# Mutations in a minibinder against endoribonuclease YbeY

The target is endoribonuclease YbeY from Chloroflexota.

Target sequence: MAPPPPVYDISIEIDETITDPIDIAAIRSAIETTLRRLNVQEAGLTVVLTTDEYVRTLNAQYRGFDEPTDVLSFAAQENLPDTPSLALPEEALAEVQHYLGDLVIAYPYSVRQAAHYGNSVTAELQLLVVHGVLHLLGYDHDDKASERTMEALQEEILAQFGHAALARRVYE

Starting binder sequence: SARARLAELKAELVVADAETAEKIRKEVLRMLVYLLEEAKELEGQNSPRAREVNASRDLAQEVINLYLELKEKREQ

Predicted complex (target, then binder):
């Protein structure tokens, strides 16, 4: 019996100060490929392409580092609407339960990183969203085994876009 | 703040076309997710923060109500 088709609700928001043409379809495709690779049937998430300053502010506020970073992942809690104290309509409950969280990307920093490593901005953004979605799904790289697992997944996924080598960013 | 943003979204919805209403719906869903997380975290603490828990739940209920309004508009 064939599985039902996946249902993904992916929002990509771009800060109004960013005037560069951005390949939204390529970013969405990388996210969807990651979700399908991990057998995710239903998911919602938001990608925010924003300024270095905004990301630095969030990083300082929530991680305690006052320095730029390329992407921040804000995972939603599992089993959120298991609380009987709120009357949540059934459709909203389903959407809340499948919401993975938000990815916040420092777009100008990402452009500079792409130039530094000789890659297109599109490829850089695809790397960041693949990495970010894996984090939203609970993957990490806190030890060598989890690092190898995450790198292998990133390489496999990015290979479908011709960018497998980006998964092993040795310099960082 | 979440309450200030909710007021803005309600005002925008008054004149929203279908595309804008869908963008508002997605933002309202995100607000709801994170308000429910906050309420759950506060409930996991002992009662000295009861007023904060009630305020967060009240705001979450307002967001739920807006979500229902958006769903009804979308179906029309």
């Amino acid at each position: 019996m064939a599985p039902p088709p996946p249902v993904y609700d992916i929002s990509i928001e771009i800060d109004e100060t960013i005037t560069d043409p951005i390949d939204i379809a390529a970013i969405r495709s990388a996210i969807e490929t990651t979700l399908r690779r991990l057998n995710v049937q239903e998911a919602g998430l938001t990608v925010v392409l924003t300024t270095d300053e905004y990301v630095r502010t969030l990083n300082a506020q929530y991680r305690g580092f006052d320095e730029p970073t390329d992407v921040l992942s804000f995972a939603a809690q599992e089993n959120l609407p298991d609380t009987p104290s709120l009357a949540l309509p059934e459709e909203a409950l389903a959407e809340v339960q499948h919401y993975l969280g938000d990815l916040v990307i420092a777009y100008p920093y990402s452009v500079r990183q792409a130039a530094h490593y000789g890659n297109s901005v599109t490829a850089e953004l695809q790397l960041l969203v693949v990495h970010g979605v894996l984090h939203l799904l609970g993957y990490d790289h806190d030890d060598k085994a989890s690092e190898r697992t995450m790198e292998a997944l990133q390489e496999e996924i990015l290979a479908q876009f011709g960018h497998a080598a980006l998964a092993r960013r040795v310099y960082e | 703040s979440a309450r200030a943003r909710l007021a803005e979204l309600k005002a925008e919805l008054v004149v929203a076309d279908a595309e804008t209403a869908e963008k508002i719906r997605k933002e309202v869903l995100r607000m709801l997710v994170y308000l429910l997380e906050e309420a759950k975290e506060l409930e996991g603490q002992n009662s000295p923060r009861a007023r904060e828990v009630n305020a967060s739940r009240d705001l979450a209920q307002e967001v739920i109500n807006l979500y229902l309004e958006l769903k009804e508009k979308r179906e029309q």

All structures and binding outcomes here are a computer model's predictions, not measurements.

## Helix 2 and its neighbor, helix 3

The first step makes the mutation R30Q in helix 2 of the binder. The starting design cannot be placed reliably on the target, so R30 has no contacts to assign. The variant scores below the start, which remains the running best. Its placement is also uncertain, and contacts cannot explain the difference.

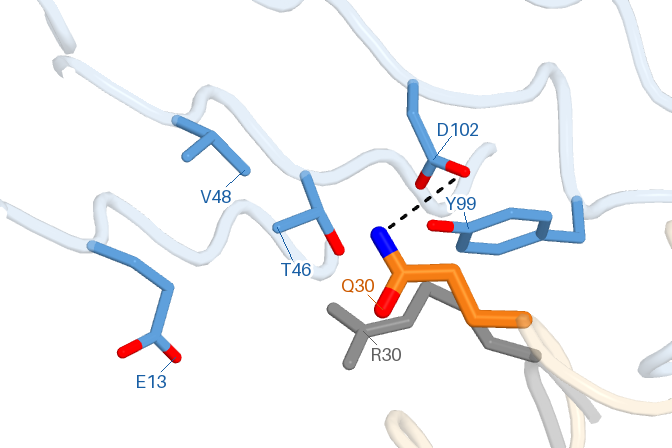
R30Q with target E13, T46, V48, Y99 and D102, showing the old side chain in gray, the new one in orange and target residues in blue. Here and below, any dashes link polar atoms that lie close in one sampled model; the text counts only contacts that most of the models share.

R25Y replaces another helix 2 arginine whose partners are undefined. This variant is expected to be a stronger binder and becomes the running best. It now takes up a defined position, with Y25 lying against target E95 and hydrogen bonding to it. A rigid ring tipped with a hydroxyl may seat the helix better than a flexible arginine does.

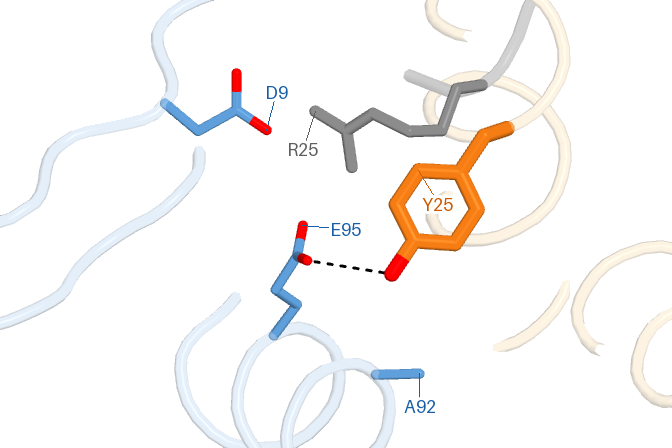
R25Y beside target D9, A92 and E95.

In binder helix 3, I64W puts a large aromatic group in place of an isoleucine that rests on target L88. The result scores far below the running best, and I64 stays. The model can no longer settle on a position for the binder, so crowding by tryptophan is a plausible but unconfirmed cause.

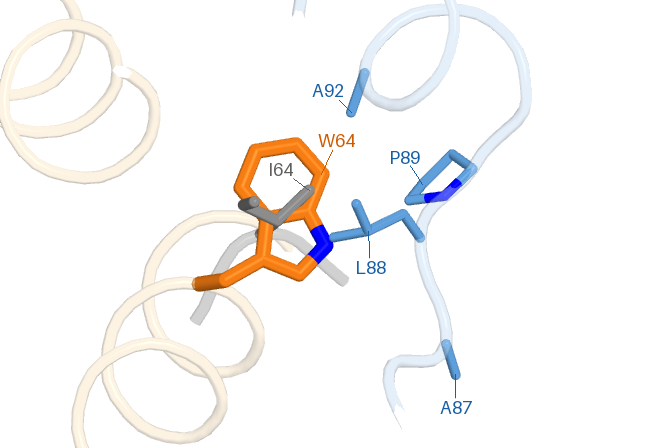
I64W with target A87, L88, P89 and A92.

E41T shortens and neutralizes a helix 2 glutamate that only grazes target Q77. The variant scores about level with the running best and is not carried forward. T41 makes no lasting contact with the target, which suggests that neither residue contributes much here.

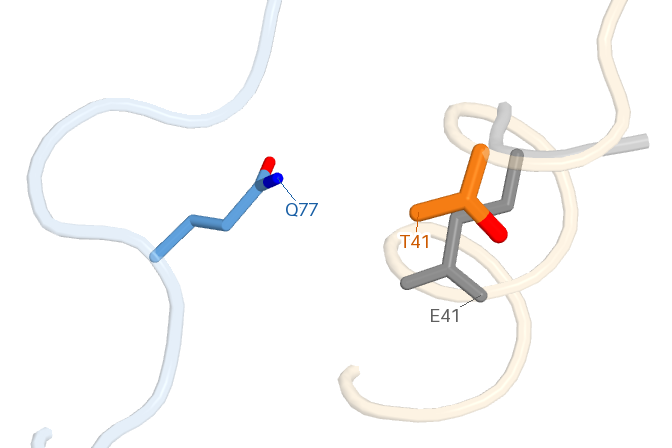
E41T near target Q77.

## The middle of helix 2

V33L adds one carbon to a binder valine that sits against target V96 and Y99. The design is expected to be a much weaker binder, and V33 is retained. No reliable placement remains from which to read new contacts. The space between these target residues may be too shallow for leucine.

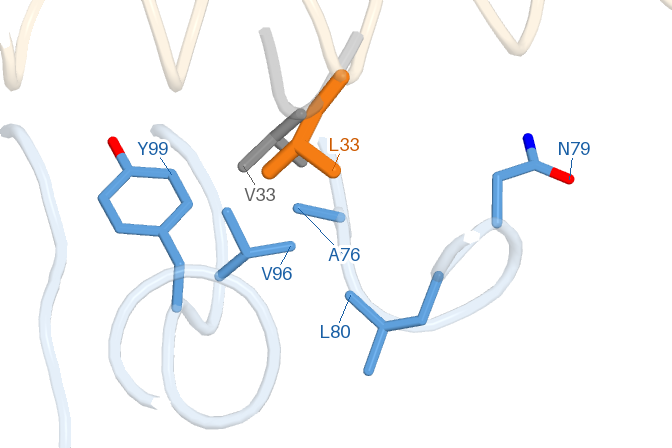
V33L among target A76, N79, L80, V96 and Y99.

One turn along, E37I replaces a binder glutamate that touches target A76 and Q77 and hydrogen bonds to the Q77 backbone. It scores far above the running best and is carried forward with Y25. I37 nestles against target A76, N79 and L80, while binder L29 gains contact with target V96 and binder L36 with target L80. A nonpolar side chain probably lets this loop settle against the helix without burying a charge, outweighing the lost hydrogen bond.

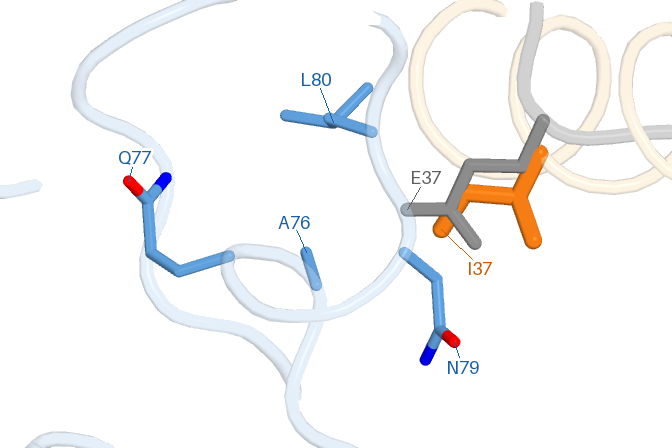
E37I with target A76, Q77, N79 and L80.

## Around target D9 and E95

Y25N substitutes a small amide for the binder tyrosine that leans on target E95 and hydrogen bonds to it. Predicted binding is weaker, so Y25 stays. N25 hardly reaches E95, and binder K26 no longer lies against target D9. Since both arginine and asparagine trail tyrosine, the ring's shape seems to matter more than hydrogen bonding ability alone.

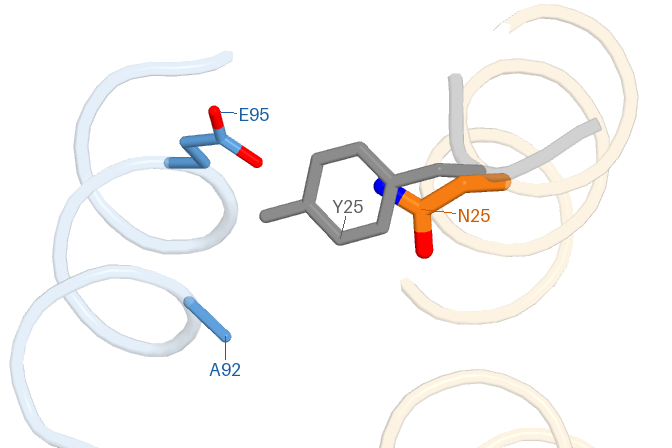
Y25N beside target A92 and E95.

The next step, K26Y, changes the binder lysine that lies along target D9 and forms a salt bridge with it. This variant scores below the running best and is dropped. Y26 still touches D9 but cannot pair with its negative charge, the likely source of the loss.

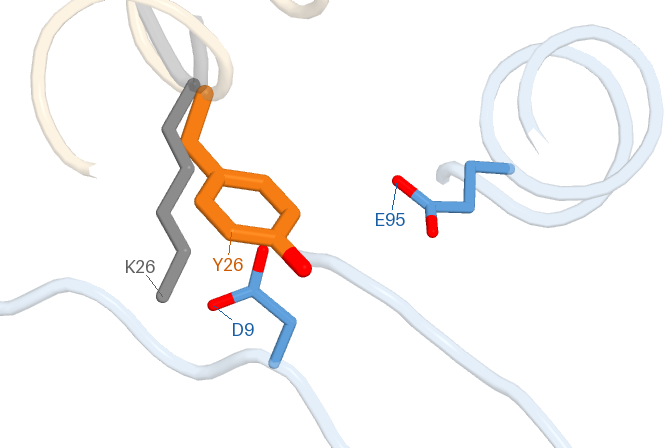
K26Y with target D9 and E95.

## Helix 3 and the target's L80 to P89 loop

I64W is now made in the design carrying I37, where binder I64 still meets target L88. The variant is expected to be a weaker binder and is not kept. This time the complex stays well defined: W64 reaches target L88, A92, E95 and V96, and binder R30 gains a hydrogen bond to target T46. The added contacts do not explain the decline, though both attempts suggest that tryptophan fits less comfortably than isoleucine.

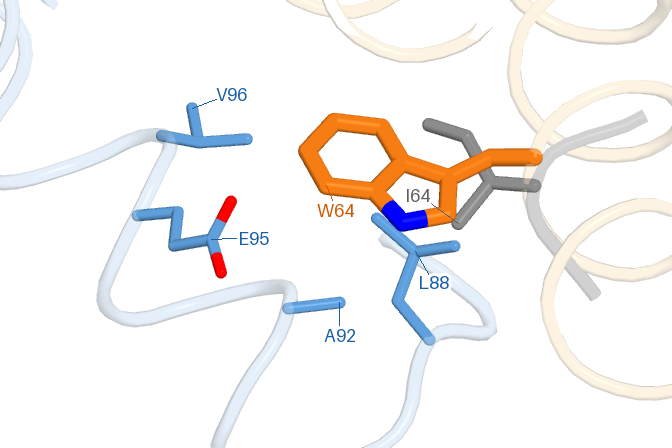
I64W with target L88, A92, E95 and V96.

L70I moves the branch point of a helix 3 side chain that has no consistent partner on the target. Predicted binding is essentially unchanged, and the running best keeps L70. I70 likewise stays clear of the target, presumably why the swap matters so little.

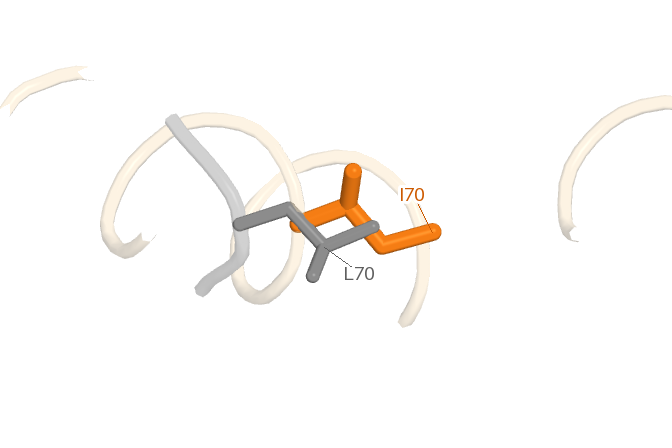
L70I, with no target residue near enough to be drawn.

Back in helix 2, L36Y alters a leucine in contact with target L80, P81, P84 and L86. The mutation scores below the running best and is set aside. Y36 keeps those partners and adds target S85, hydrogen bonding to its backbone. Binder Q61 gains contact with target A87, but binder V33 loses target L80. The larger ring may shift this mostly nonpolar loop at a cost the new bond does not repay.

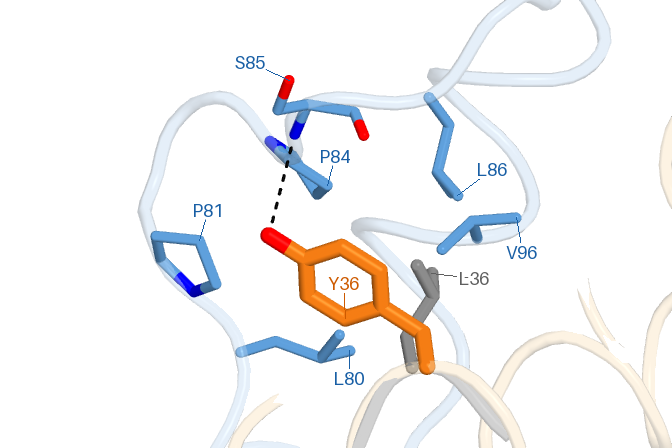
L36Y among target L80, P81, P84, S85, L86 and V96.

## The target's helix, strands and flanking loops

L29I exchanges a helix 2 leucine, which rests against E95 and V96 in a target helix, for its isomer. The new design is expected to be a stronger binder and takes over as the running best. I29 touches the same residues, so the contacts offer no clear explanation. Branching closer to the backbone may give a snugger fit.

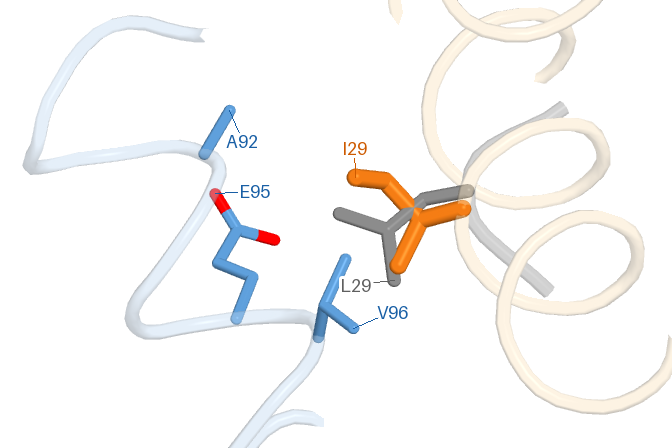
L29I beside target A92, E95 and V96.

R30K keeps the positive charge of a binder arginine that forms salt bridges with target E13 and D102 and touches T46 and Y99. It scores below the running best, leaving R30 in place. K30 retains Y99 and the bridge to D102 but loses E13 and T46. Arginine's broad guanidinium group probably spans both acidic strand residues in a way lysine cannot, which would also fit the earlier result with neutral glutamine.

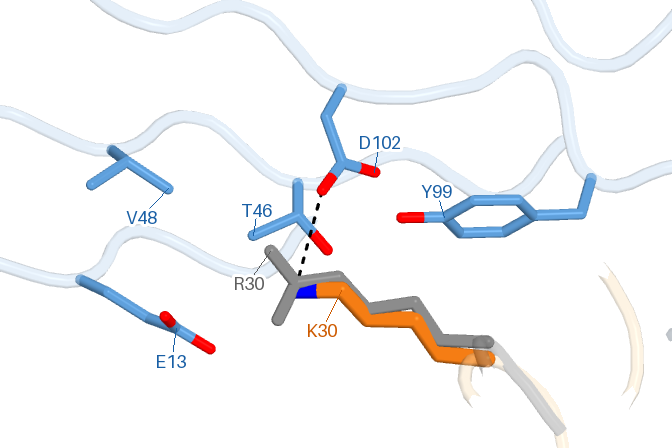
R30K with target E13, T46, V48, Y99 and D102.

In helix 3, N65H replaces an asparagine that hydrogen bonds to the backbone of target A87. The two designs score about the same, and N65 is retained. H65 preserves the bond and also touches target L88 and P89. The extra contact apparently adds little to the bond that both side chains provide.

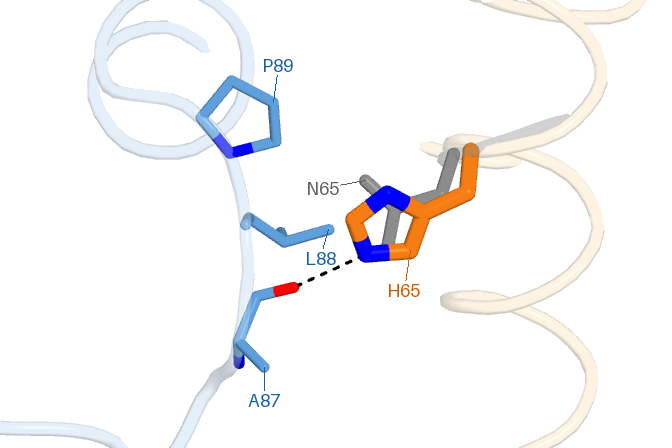
N65H near target A87, L88 and P89.

Y34R changes a helix 2 tyrosine that lies against target Y99 and D102, hydrogen bonding to the D102 side chain and to the backbone of F74 and D102. Weaker binding is expected, and Y34 stays. R34 forms a salt bridge with D102 and hydrogen bonds to target T46 and Y99, but the backbone bonds disappear. Binder R30 also loses T46 and its own bridge to D102, suggesting that the two arginines compete for one carboxylate.

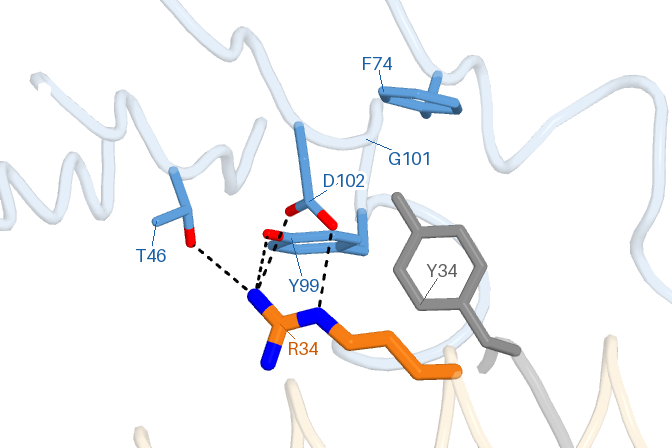
Y34R with target T46, F74, Y99, G101 and D102.

## The whole interface

The best design overall carries R25Y, L29I and E37I. It scores far above the start, and its interface is modelled with confidence.

Final binder sequence: SARARLAELKAELVVADAETAEKIYKEVIRMLVYLLIEAKELEGQNSPRAREVNASRDLAQEVINLYLELKEKREQ

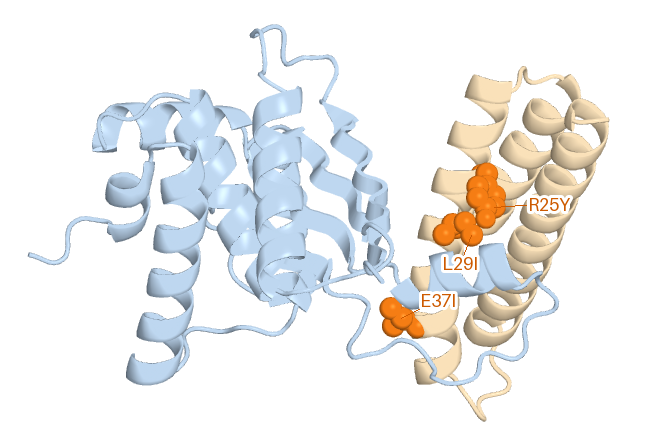
The final complex, with the target in pale blue, the binder in pale orange and side chains that differ from the start as orange spheres.

The predictions favor a binder whose helix 2 presents a closely sized aliphatic face: I29 and V33 against target V96, and L36 and I37 against the loop around target L80. Alongside it they favor specific polar partners, namely binder Y25 for target E95, K26 for target D9 and E95, R30 for target E13 and D102, and Y34 for the strand backbone at target F74 and D102.

Helix 3 covers the target loop from L86 to P89. Binder I64 and L68 supply nonpolar contact, while Q61 and N65 hydrogen bond to the backbone of target A87, with histidine an acceptable alternative at 65. The roles of Q61, L68 and helix 2's K40, which meets target P81, rest on the modelled structure alone. Binder positions 41 and 70 are indifferent to the mutations tried.

On the binder, the predictions argue against extra bulk at 33, 36 and 64, glutamate at 37, loss of the ring at 25 or the charge at 26, a shorter substitute for R30, and a competing arginine at 34. They favor side chains that fit the available space and preserve their neighbors' interactions over those that simply touch more of the target.